Student: The target is a lipid/polyisoprenoid-binding YceI-like domain-containing protein from Myxococcota: MVRPMPRFTQNDAECRVYTFKEGLLSPIAHDLEIAVDRFHVEWDDARTRVEARFEATSLRVIHAMKDGKPSPGALSDRDKKKIESNIQDDVLETKRHRDVVFTSSAIEPEGDGYVIRGALELHGRKRDVQVRVAKEGAKWVATTTLHQPDFGVTPYSAMMGTLRIQPDVRVRVSAPA

The starting minibinder is: SREERRRSARALFELFVKEARRRGIRFSRETLRYLEEAFRAIIRKLPSNPSEEERERIARRLLRELKKYRAFFGPEFFR

This is the structural model for those sequences.
Amino acid sequence: MVRPMPRFTQNDAECRVYTFKEGLLSPIAHDLEIAVDRFHVEWDDARTRVEARFEATSLRVIHAMKDGKPSPGALSDRDKKKIESNIQDDVLETKRHRDVVFTSSAIEPEGDGYVIRGALELHGRKRDVQVRVAKEGAKWVATTTLHQPDFGVTPYSAMMGTLRIQPDVRVRVSAPA
Amino acid sequence: SREERRRSARALFELFVKEARRRGIRFSRETLRYLEEAFRAIIRKLPSNPSEEERERIARRLLRELKKYRAFFGPEFFR
């Protein structure tokens, strides 16, 4: 039996991942805004189930961020491609773990939005996560924070820990309401 | 001692910069200030004060990391 579900994809929705630098050498490094260029989210009319699939191989560095704002031009296209390769090869190992899959287990109203609990499979590890969904203008915006070690992902670290990427990354998915 | 660690941090920093310069990597004055501070922290993380040979190994390793992951560093800090 097939249950009809609304579907959003990269054609009508956005998925953004934010990484944050830390450490003594962080002033010479960058926070990043990263797109997931291929994904879909399915949501039934009764709000009983949400499923999402993201292709980790479609990660694209959009630009550096400075003080929470885009800093376009701080990274060349060559820099962006190098970062993307490092993320895929060394951090997420996308040759072995191409897909990131979310399956809800509970959807509860919260204010004008929802709190969604479910399992996220990332980097070959499945962990429970919580996603908050709020309305922002004409869009639904889902946000969550992922702790990289929960998924067996070692946050990037260089120069004996004087340059690090924070273990928590922020994810934002926005779609038309 | 703390004085010995400070001397080791300076020696490691100078060796790192010297090896980078030999390979055509130049740092801005601002980056050099951050690196100096970072090498003091690096020395404090070591279980013992490194020998000259250990400092050479550390400097080469860290320079390989810098070159491999240069894109994570801002290009404005190199020149």

Where do they meet?

Tutor: Binder helix 2 lies against target loop residues L24 to I28 and reaches another loop at M160 and T162. Helix 3 touches target Y156, M159 and M160, plus helical residues from D79 to D90. The binder loop after it meets target I28. All structures and binding outcomes here are predictions, not measurements.

Student: Each trial mutates the best design so far, the parent sequence. What does A38S in helix 2 do?

Tutor: Predicted binding is weaker. Serine touches target L25 and T162 as alanine does, but its hydroxyl may suit this largely nonpolar spot poorly. Elsewhere, polar links to target D90 and M160 disappear.

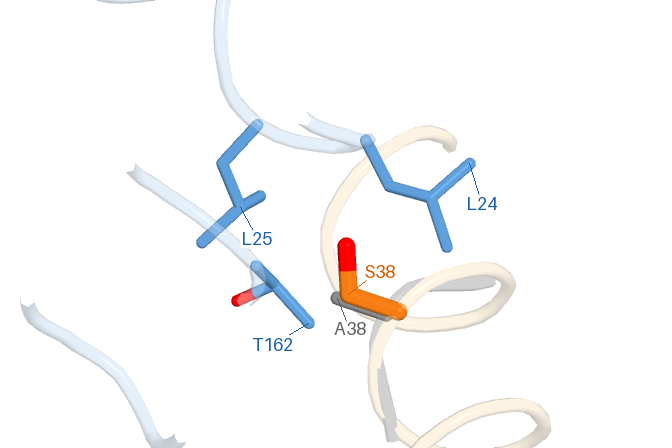
Binder A38S is shown with the old side chain gray, the new one orange, and target L24, L25 and T162 blue. Only one of the repeated predictions is pictured each time, with dashes for its possible hydrogen bonds; only those that persist from model to model count as bonds in the text.

Student: What about L62V with F72D, in helix 3?

Tutor: That is a large predicted loss. Binder L62 originally meets target M159 and M160, and F72 meets target I83, N86 and Y156. The mutant cannot be placed reliably. Burying a charge is a plausible cause, though shortening L62 may contribute.

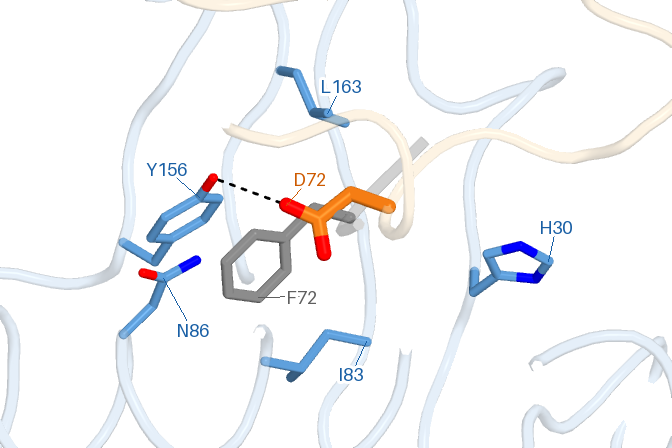
Binder F72D is shown with target I83, N86 and Y156.

Student: And F77H, in the loop after helix 3?

Tutor: Predicted binding is about the same, so the parent sequence stays. Histidine keeps the contact with target I28 but loses P27, suggesting that the latter is dispensable for this residue.

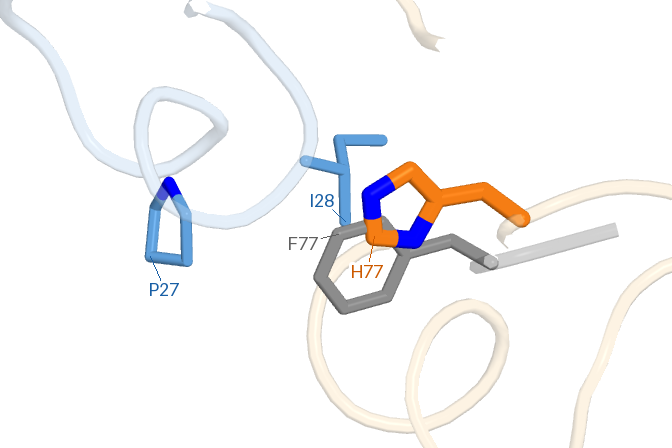
Binder F77H appears beside target P27 and I28.

Student: How does I42Y in helix 2 fare?

Tutor: Predicted binding is far weaker. Isoleucine rests against target M160 and T162, where a larger ring may not fit, but the mutant has no dependable bound structure to confirm that.

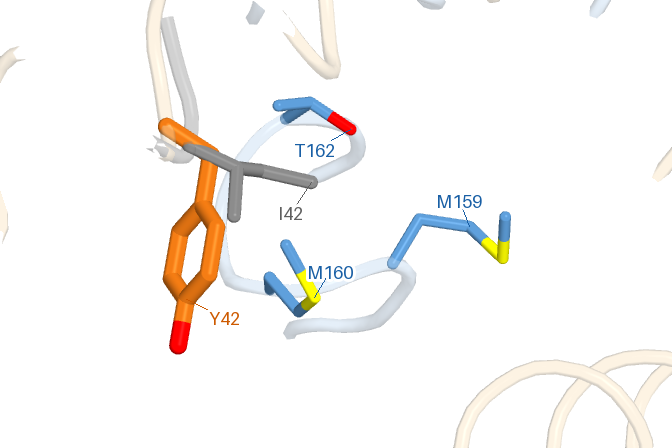
Binder I42Y is shown with target M159, M160 and T162.

Student: What happens with A71G in helix 3 and G74N in the following loop?

Tutor: The prediction is essentially unchanged, and neither is kept. Alanine sits against target D79, K82 and I83, whereas glycine only grazes the surface. N74 keeps the backbone hydrogen bond to target I28 and adds one to H30, so gains and losses may cancel.

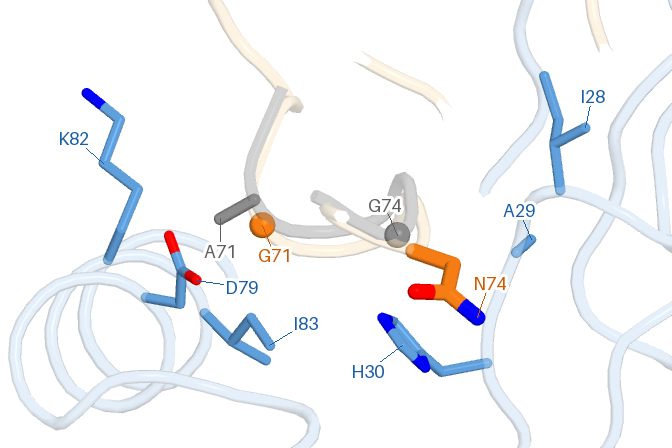
Binder A71G and G74N appear with target I28, H30, D79, K82 and I83.

Student: And F72W together with G74K?

Tutor: A predicted gain, and both enter the parent sequence. Tryptophan keeps phenylalanine's contacts, reaches target I87 and I165, and hydrogen-bonds to N86. K74 retains the backbone bond to target I28, adds a bond to the P27 backbone and lies along I28, A29 and H30, despite the like charge of target K21 nearby. Both larger side chains cover more surface, so either could be responsible.

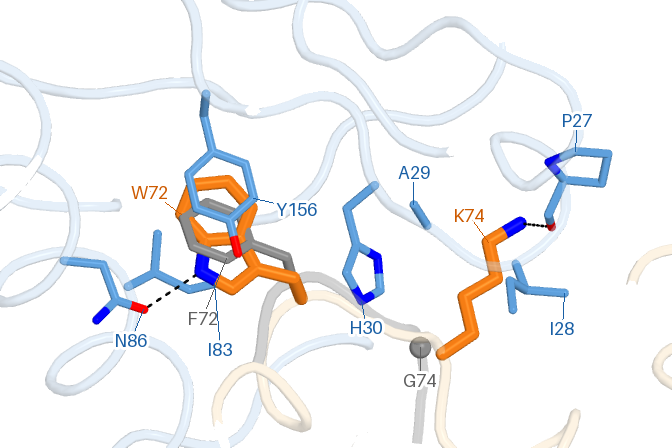
Binder F72W and G74K are shown with target P27 to H30, I83, N86 and Y156.

Student: What comes of L66Q in helix 3 with K74T?

Tutor: Predicted binding weakens. Leucine brushes target M159, while glutamine makes no lasting contact. Threonine loses the hydrogen bond to target P27, and escaping the charge of target K21 apparently does not compensate for the two losses.

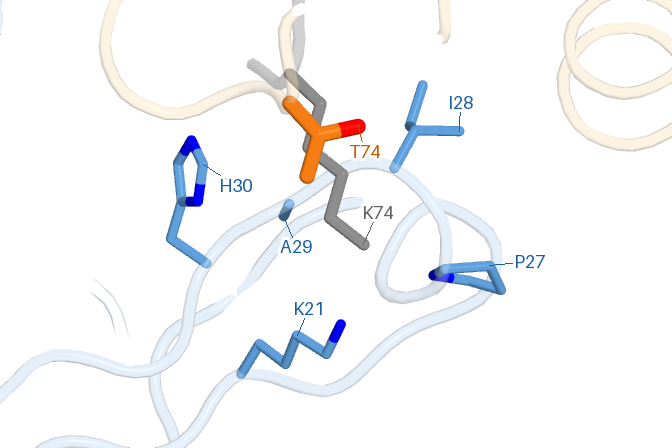
Binder K74T appears with target K21 and P27 to H30.

Student: How about L66F with Y69N, both in helix 3?

Tutor: Predicted binding is stronger, and the pair is carried forward. F66 settles against target M159, which leucine only skims. Y69 lies against target N86 and Y156, whereas the smaller N69 hydrogen-bonds to Y156 and touches A158. Fuller nonpolar packing, the new bond, or both may help.

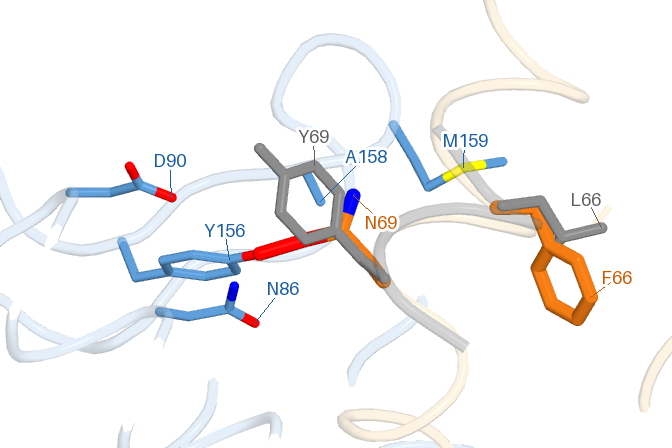
Binder L66F and Y69N are shown with target N86, Y156, A158 and M159.

Student: What do N69L and W72Y do?

Tutor: They bring a large predicted loss. Leucine still touches target Y156 and A158, but its side chain cannot hydrogen-bond. Tyrosine gains a backbone bond to target H30 yet loses L32, I87, Y156 and I165. Losing both hydrogen bonds to target Y156 along with that packing may explain the drop.

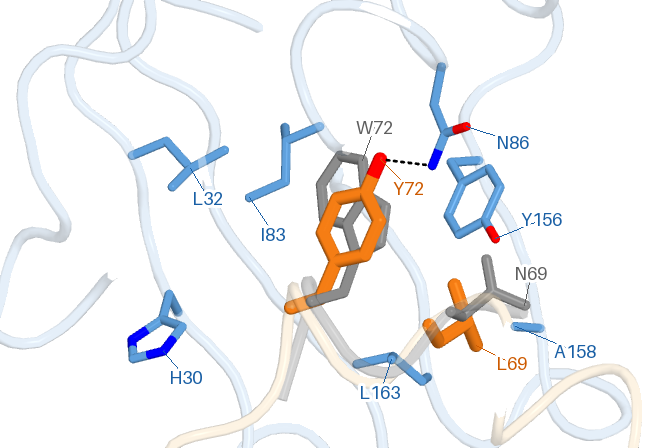
Binder N69L and W72Y appear with target H30, L32, N86, Y156 and A158.

Student: And F16L in helix 1 with E65Q in helix 3?

Tutor: The result is a predicted loss. Glutamine preserves glutamate's hydrogen bonds to the backbone of target M159 and M160, while leucine loses phenylalanine's contact with M159. That points toward F16L, although removing the charge at binder position 65 could matter too.

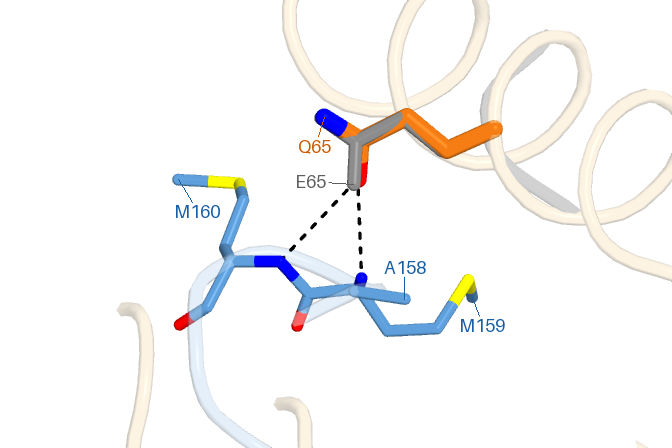
Binder E65Q is shown beside target A158, M159 and M160.

Student: What if W72Y comes with F77G?

Tutor: Predicted binding holds roughly level, and the parent sequence stays. Tyrosine again reaches less of the target than tryptophan, though here it still touches Y156, and glycine gives up target I28. This casts suspicion on N69L in the earlier pairing, unless F77G is offsetting a cost of W72Y.

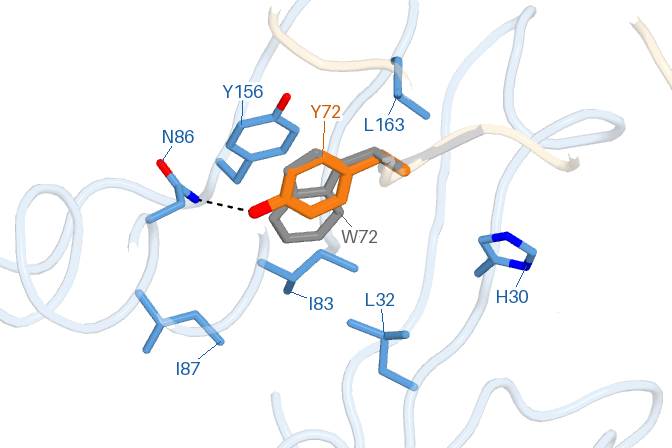
Binder W72Y appears with target H30, L32, I83, N86, I87 and Y156.

Student: What about F77A alone?

Tutor: It gives a predicted gain and joins the parent sequence. Alanine touches target I28 just as phenylalanine does, so the contacts do not explain the improvement. A ring seems unnecessary here.

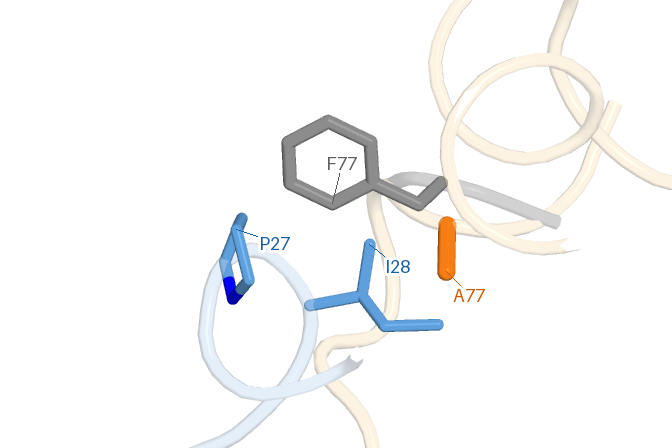
Binder F77A is shown beside target P27 and I28.

Student: How do E36L in helix 2 and R57A in helix 3 fare?

Tutor: There is little predicted change, and neither is kept. Neither position engages the target steadily, before or after, which probably explains why removing their charges matters so little.

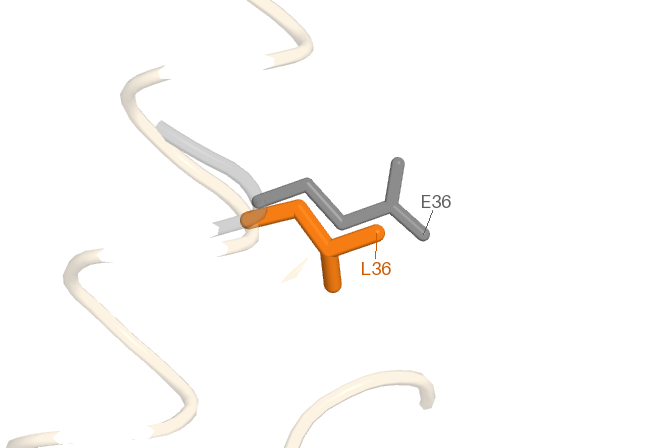
Binder E36L is shown with no target residue near enough to draw.

Student: And Y34M in helix 2 with W72A?

Tutor: Predicted binding is weaker. Methionine preserves tyrosine's contacts with target P27 and I28. Alanine loses tryptophan's broad packing and its hydrogen bonds to target N86 and Y156, making W72A the likelier cause, though this trial does not isolate it.

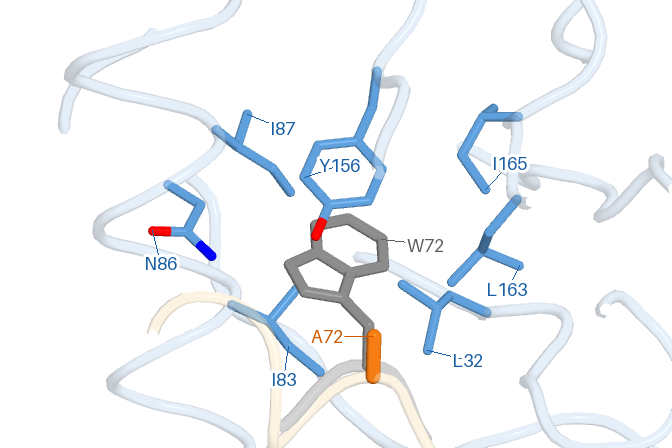
Binder W72A appears with target L32, I83, N86, I87, Y156 and I165.

Student: What does L35N in helix 2 do?

Tutor: It produces a predicted loss. Leucine presses against target L25, which asparagine hardly reaches, and binder F16 also loses target M159. A polar amide is probably a poor partner for the greasy target leucine.

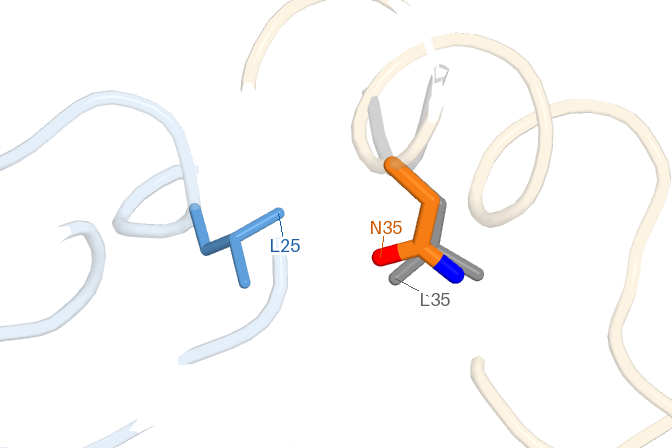
Binder L35N is shown beside target L25.

Student: And T31D, in the same helix?

Tutor: Predicted binding is much weaker. Aspartate touches target I28 as threonine does, but a charge against that nonpolar side chain is probably costly. Binder Y34 also loses target I28, while binder R61 loses its packing against target M160 and binder E65 its hydrogen bond there.

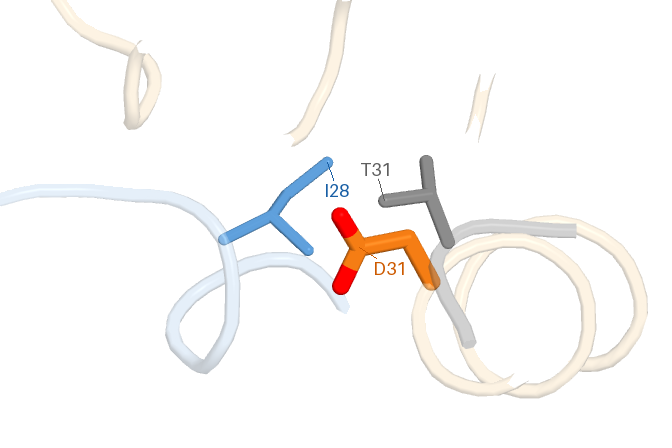
Binder T31D appears beside target I28.

Student: Which design comes out best overall?

Tutor: The one carrying L66F, Y69N, F72W, G74K and F77A. Its predicted binding is far stronger than the starting design's, and its interface is modelled with confidence. Its sequence is: SREERRRSARALFELFVKEARRRGIRFSRETLRYLEEAFRAIIRKLPSNPSEEERERIARRLLREFKKNRAWFKPEAFR

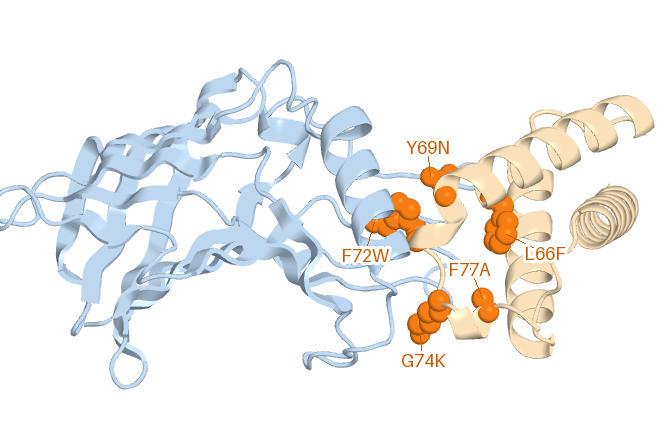
The final complex shows the target in pale blue, the binder in pale orange, and side chains that differ from the start as orange spheres.

Student: So what does this target want from a binder?

Tutor: The predictions favor nonpolar cover for its loops, supported by well-placed hydrogen bonds. Binder F16, I42, L62 and F66 surround target M159 and M160, whose backbone bonds to binder E65. Against target L25 and I28, the favored binder residues are an uncharged T31, a hydrophobic L35 and a small, nonpolar A38.

They also favor binder W72, a large aromatic that spans target L32, I83, I87 and I165 while bonding to N86 and Y156. A compact polar residue at binder position 69 bonds to target Y156, and the long binder K74 follows target P27 to H30. These three and F66 arrive through paired mutations, so their individual shares remain uncertain. At binder position 77, alanine is preferred to phenylalanine.

The predictions argue against aspartate at binder position 31, polar replacements at 35 or 38, and a bulky ring at 42. On the less direct evidence of paired mutations, they also discourage a charged or tiny residue at 72 and removing the hydrogen bond at 69.